# Mutating a minibinder against an ATP-cone domain-containing protein

The target was an ATP-cone domain-containing protein from Candidatus Saccharibacteria.

Target sequence: MNFVIKSNGVTEAYDSYKLEKSLIEAFRITKSPAGQAEHSTKYVLAEFQKWVQDKPEITSSDISRQVGKILGNIDPSTAYIFKNFKSII

Starting binder sequence: SAFFYSEEHAKKLRKLRKLFDRALRRAMKEKYISKDYTDEVIKEIKRHFVAFVAHVATGNPKRAEEALNELKKYLPEEDLDEIVKKLYKIVNN

Predicted structure:
């Protein structure tokens, strides 16, 4: 089980469902085809799981950086939205 | 990528978002379109704005034009011109 240290110092369990929903919304904004958005989201979640599995604790910033990197290799516009979400939504 | 995020970049995006919010409020007040600005319509307009910014920032002019054309359906051209100019200053600097 992996834990996330939030910006306010609170620690909570990593929840891939929250990440999945954020990714789907980002793909919706770029109007990616639904099948491709689902496939790409599964790919990103799997790659992130490989990265996080040996890390008992990570920060919210770690999630943003690592997911943004994985997503940027496949869909730069969606990665931009994911990384800048707080500033533009 | 670190290139597309910094606190300086984030500050510029927040200023751009304020221009967009102002444009949307003006369009709603003036009833710029014949139909109501329902919550769902507002969400769609906001999605088009975010898509436009992302496609410009990542060099996808075809998708950027598509998003801009959607925004033109809901927002006055004057306000959009200001937003477009500001965005290009952000991405070119």
């Amino acid at each position: 089980m992996n834990f996330v240290i939030k910006s306010n110092g609170v620690t909570e369990a990593y929840d891939s469902y929250k990440l999945e929903k954020s990714l789907i919304e980002a793909f919706r904004i770029t109007k990616s085809p639904a099948g491709q958005a689902e496939h790409s989201t599964k790919y990103v979640l799997a790659e992130f799981q490989k990265w996080v599995q040996d890390k008992p604790e990570i920060t919210s910033s770690d999630i943003s950086r690592q997911v943004g990197k994985i997503l940027g290799n496949i869909d730069p516009s969606t990665a931009y939205i994911f990384k800048n979400f707080k500033s533009i939504i | 990528s670190a290139f597309f995020y910094s606190e300086e970049h984030a500050k510029k995006l927040r200023k751009l978002r304020k221009l967009f919010d102002r444009a949307l409020r003006r369009a709603m007040k003036e009833k710029y379109i014949s139909k109501d600005y329902t919550d769902e319509v507002i969400k769609e307009i906001k999605r088009h704005f975010v898509a436009f910014v992302a496609h410009v920032a990542t060099g996808n002019p075809k998708r950027a034009e598509e998003a801009l054309n959607e925004l033109k359906k809901y927002l006055p051209e004057e306000d959009l011109d200001e937003i477009v100019k500001k965005l290009y200053k952000i991405v070119n600097n």

All structures and binding outcomes here were computed, not measured.

## Trial 1: A57E

A57E, in binder helix 2, was predicted to diminish binding. Ala57 had rested against target Tyr80. Glutamate added a hydrogen bond to that tyrosine, but binder His9 lost its hold on it, and binder Phe4 lost its backbone hydrogen bond to target Asn84. The longer, charged side chain apparently cost its neighbors more than it contributed.

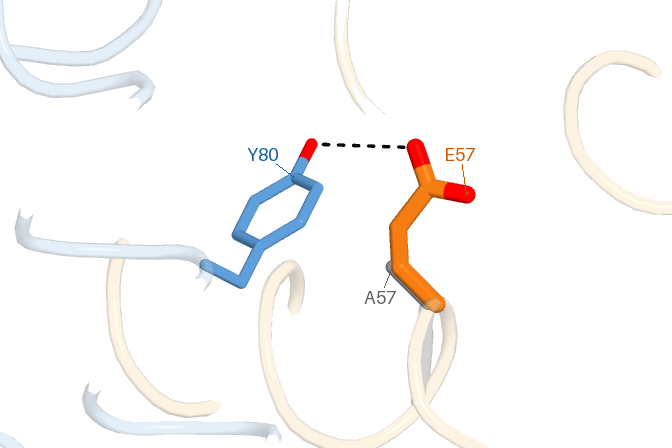
A57E beside target Tyr80, with the old side chain gray, the new one orange and the target blue. These views use one predicted model apiece and draw its polar contacts as dashes; only those that persist from model to model count as bonds in the text.

## Trial 2: R17I

In helix 1, R17I left predicted binding essentially unchanged. Arginine's hydrogen bonds to the backbone of target Ile88 and Ile89 gave way to a nonpolar contact with target Phe85. Binder Val50 and Val53 also reached Phe85, perhaps offsetting those bonds and the lost contacts with target Ser87. The starting design was retained.

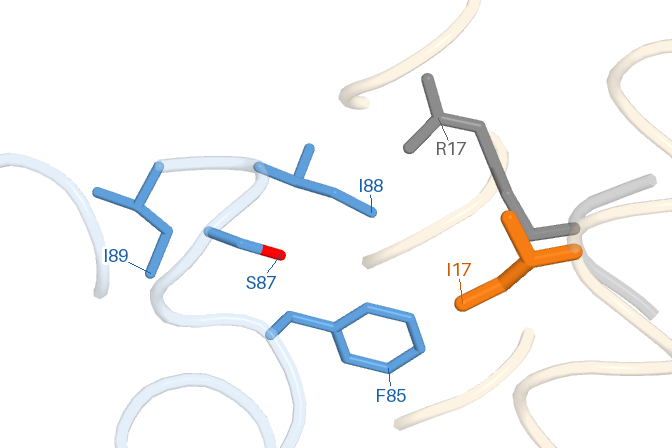
R17I with target Phe85, Ser87, Ile88 and Ile89.

## Trial 3: A51G

The helix 2 mutation A51G was predicted to boost binding and was carried forward. Alanine had leaned on target Ile29, which glycine only grazed, while binder Glu44 gained a salt bridge to target Lys31. Removing the methyl group may have let the helix settle differently against the target.

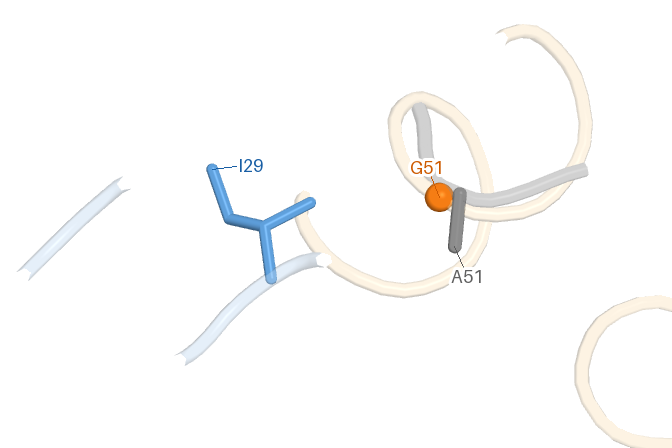
A51G next to target Ile29.

## Trial 4: L13F, E44D and V53D

Together, L13F in helix 1 and E44D and V53D in helix 2 were predicted to be strongly deleterious. Previously, Leu13 had contacted target Asn84, Ser87 and Ile88, Glu44 had paired with target Lys31, and Val53 had met target Tyr80. The variant could not be placed reliably, so its contacts were unknown. Burying aspartate's charge beside an aromatic ring was a plausible cost, but no mutation could be singled out.

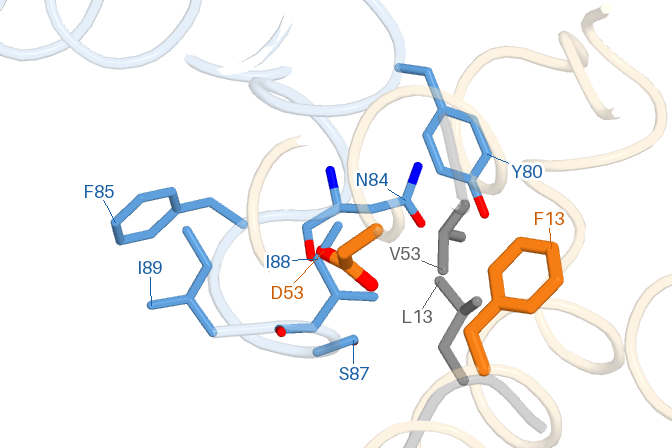
L13F and V53D laid onto the earlier design's pose, near target Tyr80, Asn84, Ser87 and Ile88.

## Trial 5: L13M

Predicted binding diminished with L13M. Methionine kept the contact with target Ile88 but gave up those with target Asn84 and Ser87, suggesting that branched leucine fitted this surface better than a flexible, unbranched chain.

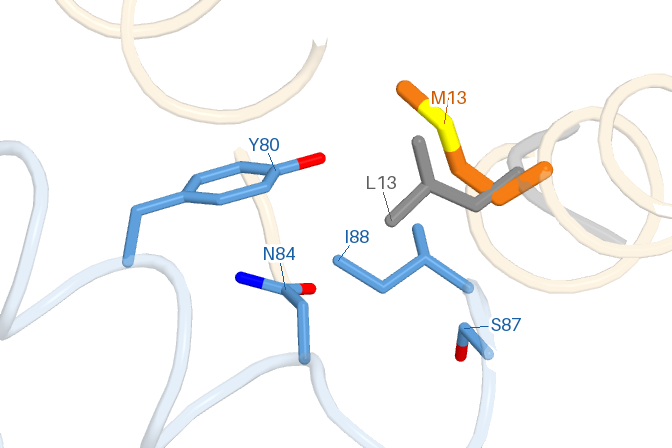
L13M among target Tyr80, Asn84, Ser87 and Ile88.

## Trial 6: F4L

F4L, in the binder's N-terminal loop, was predicted to be neutral and was not kept. Phenylalanine had lain against target Tyr80 and made a backbone hydrogen bond to target Asn84, whereas leucine merely brushed Asn84. Those interactions seemed dispensable in this setting.

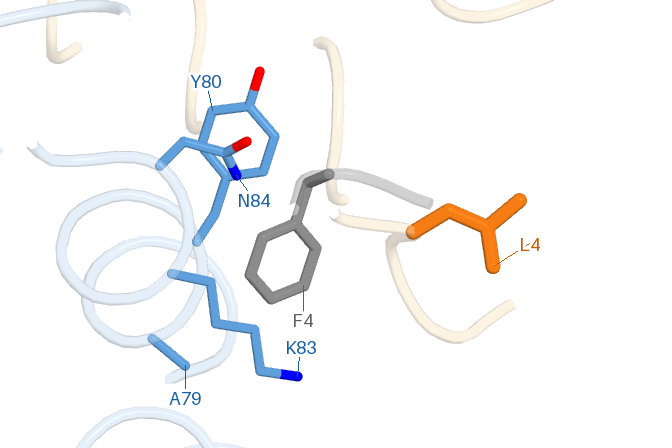
F4L with target Ala79, Tyr80, Lys83 and Asn84.

## Trial 7: Y5W, R47D and R63Q

Combining Y5W, R47D and R63Q made little difference to predicted binding, and none was adopted. In the loop, Trp5 engaged target Lys83 and Asn84 more closely than tyrosine had, hydrogen bonding to the Lys83 backbone. In helix 3, Gln63 lost arginine's faint contacts with target Thr30 and Lys31.

In helix 2, Arg47 had formed a salt bridge with target Glu25 while sitting near the like-charged target Arg28. Aspartate reversed this, pairing with Arg28 but approaching Glu25. Either charge thus met both attraction and repulsion.

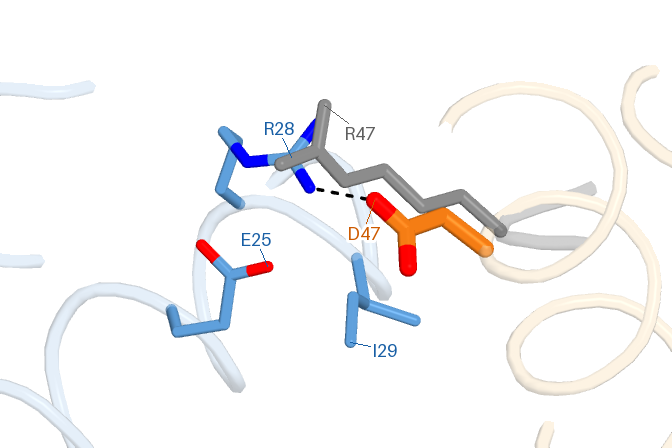
R47D facing target Glu25, Arg28 and Ile29.

## Trial 8: H9W

H9W, in helix 1, was predicted to diminish binding sharply. Like histidine, tryptophan hydrogen bonded to target Tyr80, and it also pressed against that residue. However, binder Leu13 lost its contacts with target Asn84, Ser87 and Ile88, so the larger ring may have wedged the helix away.

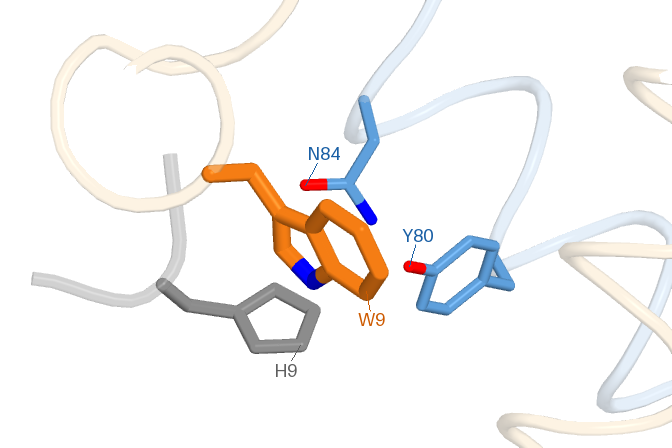
H9W beside target Tyr80 and Asn84.

## Trial 9: I33G, G51A and H55Y

The set I33G, G51A and H55Y was predicted to be neutral, leaving the best design so far in place. Loop position 33 had no lasting target contact with either residue, and the restored Ala51 only skimmed target Ile29. In helix 2, Tyr55 preserved histidine's contact with target Thr30 and hydrogen bond to its backbone, but traded a hydrogen bond with target Ser77 for packing. Opposing effects could have canceled.

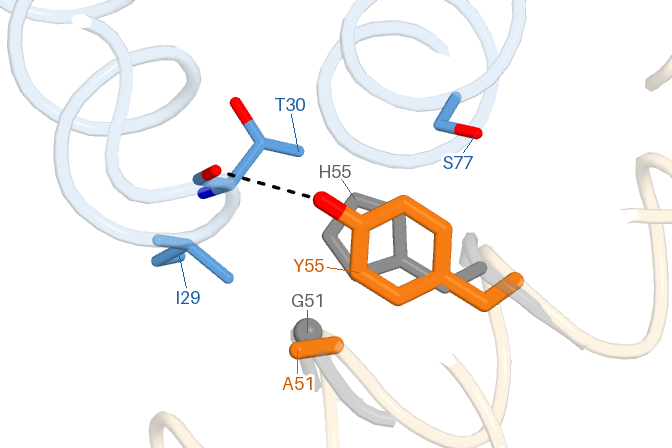
H55Y and G51A with target Ile29, Thr30 and Ser77.

## Trial 10: H9A

The prediction for H9A was deleterious. Alanine could not make histidine's hydrogen bond to target Tyr80, and the binder shifted. Its Val50 and Val53 reached target Phe85, but helix 1 lost contacts with target Ser87 and a hydrogen bond to target Ile89. His9 therefore appeared to help position that helix.

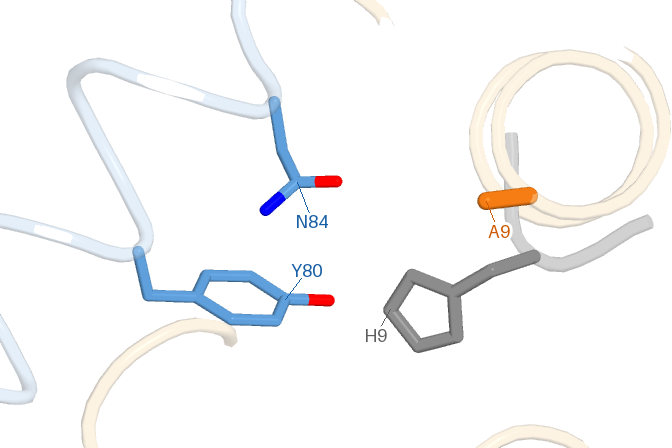
H9A near target Tyr80 and Asn84.

## Trial 11: A57E

Repeated on the design carrying Gly51, A57E was predicted to be strongly deleterious. Glutamate again gained a hydrogen bond to target Tyr80 as binder His9 lost its own, and binder Leu13 parted from target Asn84 and Ser87. Both attempts suggested that glutamate competed with His9 where alanine had not.

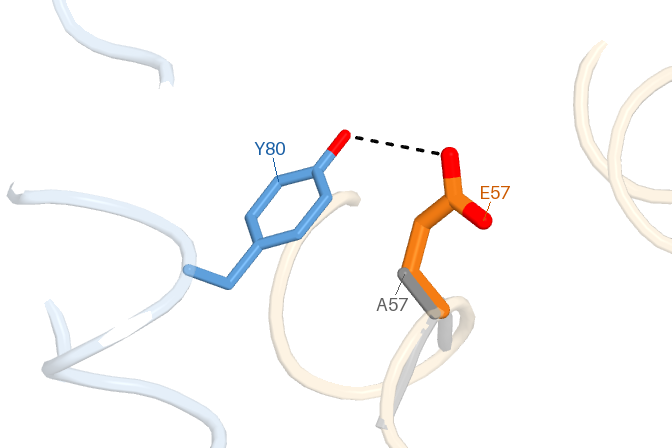
A57E against target Tyr80.

## Trial 12: H55F

H55F was predicted to be beneficial and entered the best design so far. Phenylalanine gave up histidine's hydrogen bonds to target Thr30 and Ser77 but nestled against both residues. Binder Arg63 gained a hydrogen bond to the Thr30 backbone and binder Val50 reached target Phe85, although losses included binder Glu44's salt bridge. A nonpolar ring may have covered this patch with a smaller penalty for shedding water.

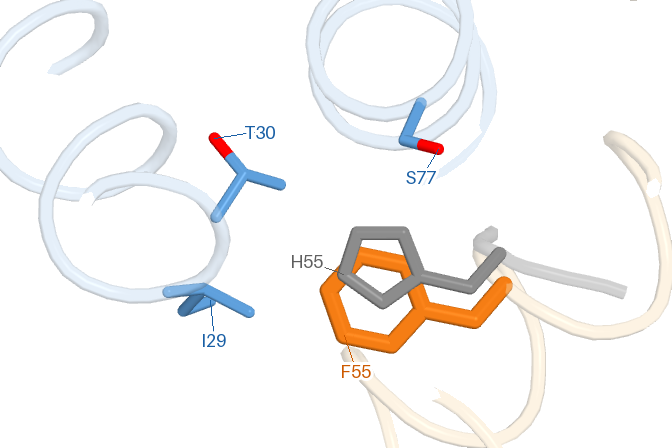
H55F with target Ile29, Thr30 and Ser77.

## Trial 13: F55I

With F55I, predicted binding diminished greatly. Isoleucine touched target Thr30 but no longer target Ser77, and helix 1 lost contacts as well. Hydrophobicity alone seemed insufficient, with the ring's reach and flat shape probably mattering too.

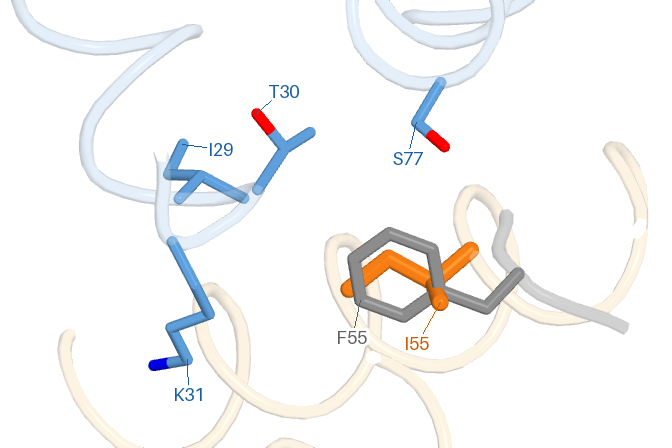
F55I among target Ile29, Thr30, Lys31 and Ser77.

## Trial 14: H9L

H9L was predicted to be highly deleterious. Leucine lacked histidine's hydrogen bond and scarcely reached target Tyr80. In the binder's loop, Phe4 disengaged from target Tyr80 and Asn84, and Tyr5 from target Lys83. Alongside the alanine and tryptophan results, this suggested that position 9 needed both polarity and moderate size.

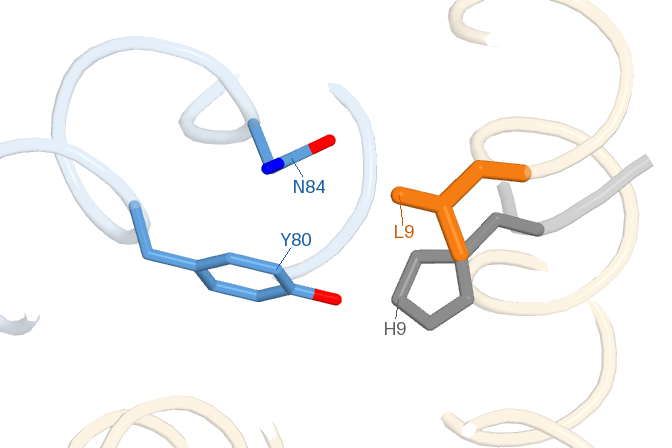
H9L next to target Tyr80 and Asn84.

## Trial 15: F3K, R17K and V50A

F3K, R17K and V50A were jointly predicted to boost binding, and all were kept. Loop position 3 made no persistent target contact before or after. Lys17 stayed against target Ile88 and Ile89, hydrogen bonding to the backbone of Ile89 where arginine had bonded to that of target Lys86. In helix 2, Val50 had touched target Ile29, Ile81, Phe85, Ile88 and Ile89, of which alanine retained only Ile29.

Meanwhile, binder Tyr5 reached target Tyr80, binder Leu13 regained target Ile88, and binder Glu44 paired with target Lys31 again. The interface may have reseated, but the gain could not be assigned to one mutation.

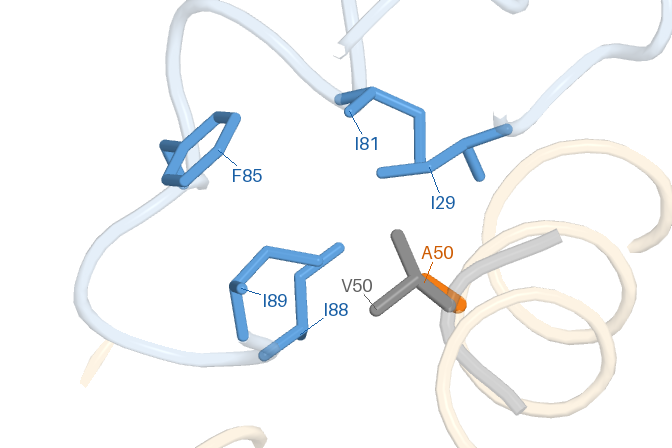
V50A with target Ile29, Ile81, Phe85, Ile88 and Ile89.

## Trial 16: A10L

A10L, in helix 1, was predicted to diminish binding. Alanine had lightly touched target Ser87, whereas leucine settled against target Asn84, as did binder Tyr5. These added contacts did not explain the decline.

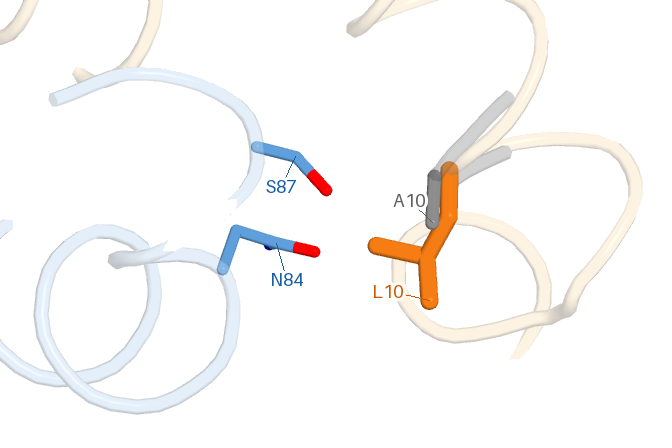
A10L near target Asn84 and Ser87.

## The final design

The best design overall came from trial 15 and carried F3K, R17K, V50A, A51G and H55F. It was predicted to bind far better than the starting design, with a confidently modeled interface.

Final binder sequence: SAKFYSEEHAKKLRKLKKLFDRALRRAMKEKYISKDYTDEVIKEIKRHFAGFVAFVATGNPKRAEEALNELKKYLPEEDLDEIVKKLYKIVNN

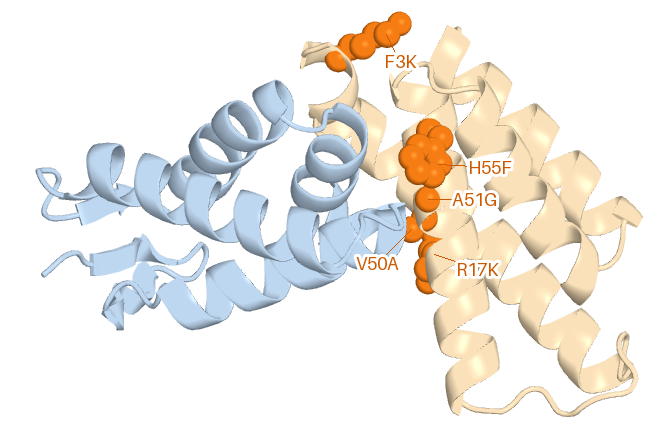
The final complex, with the target pale blue, the binder pale orange and side chains that differ from the start as orange spheres.

## What the predictions favored

The modeled interface centered on target Tyr80. The predictions favored a hydrogen-bonding histidine at binder position 9 and a small alanine at 57, with binder Val53, Ala54 and Thr58 also surrounding the tyrosine. Along the target's C-terminal stretch, they preferred leucine to methionine at binder position 13, while 17 tolerated varied side chains.

Near target Ile29, Thr30 and Ser77, they favored glycine at binder position 51 and phenylalanine's nonpolar ring at 55. Binder Ala50 was supported only as part of a combination. Binder Glu44 and Arg47 supplied salt bridges to target Lys31 and Glu25, though neither was tested alone.

The predictions argued against glutamate at 57, isoleucine at 55, leucine at 10, and tryptophan, alanine or leucine at 9. Several of these gained a local contact while disturbing others, so a new contact was best judged by what happened across the whole interface.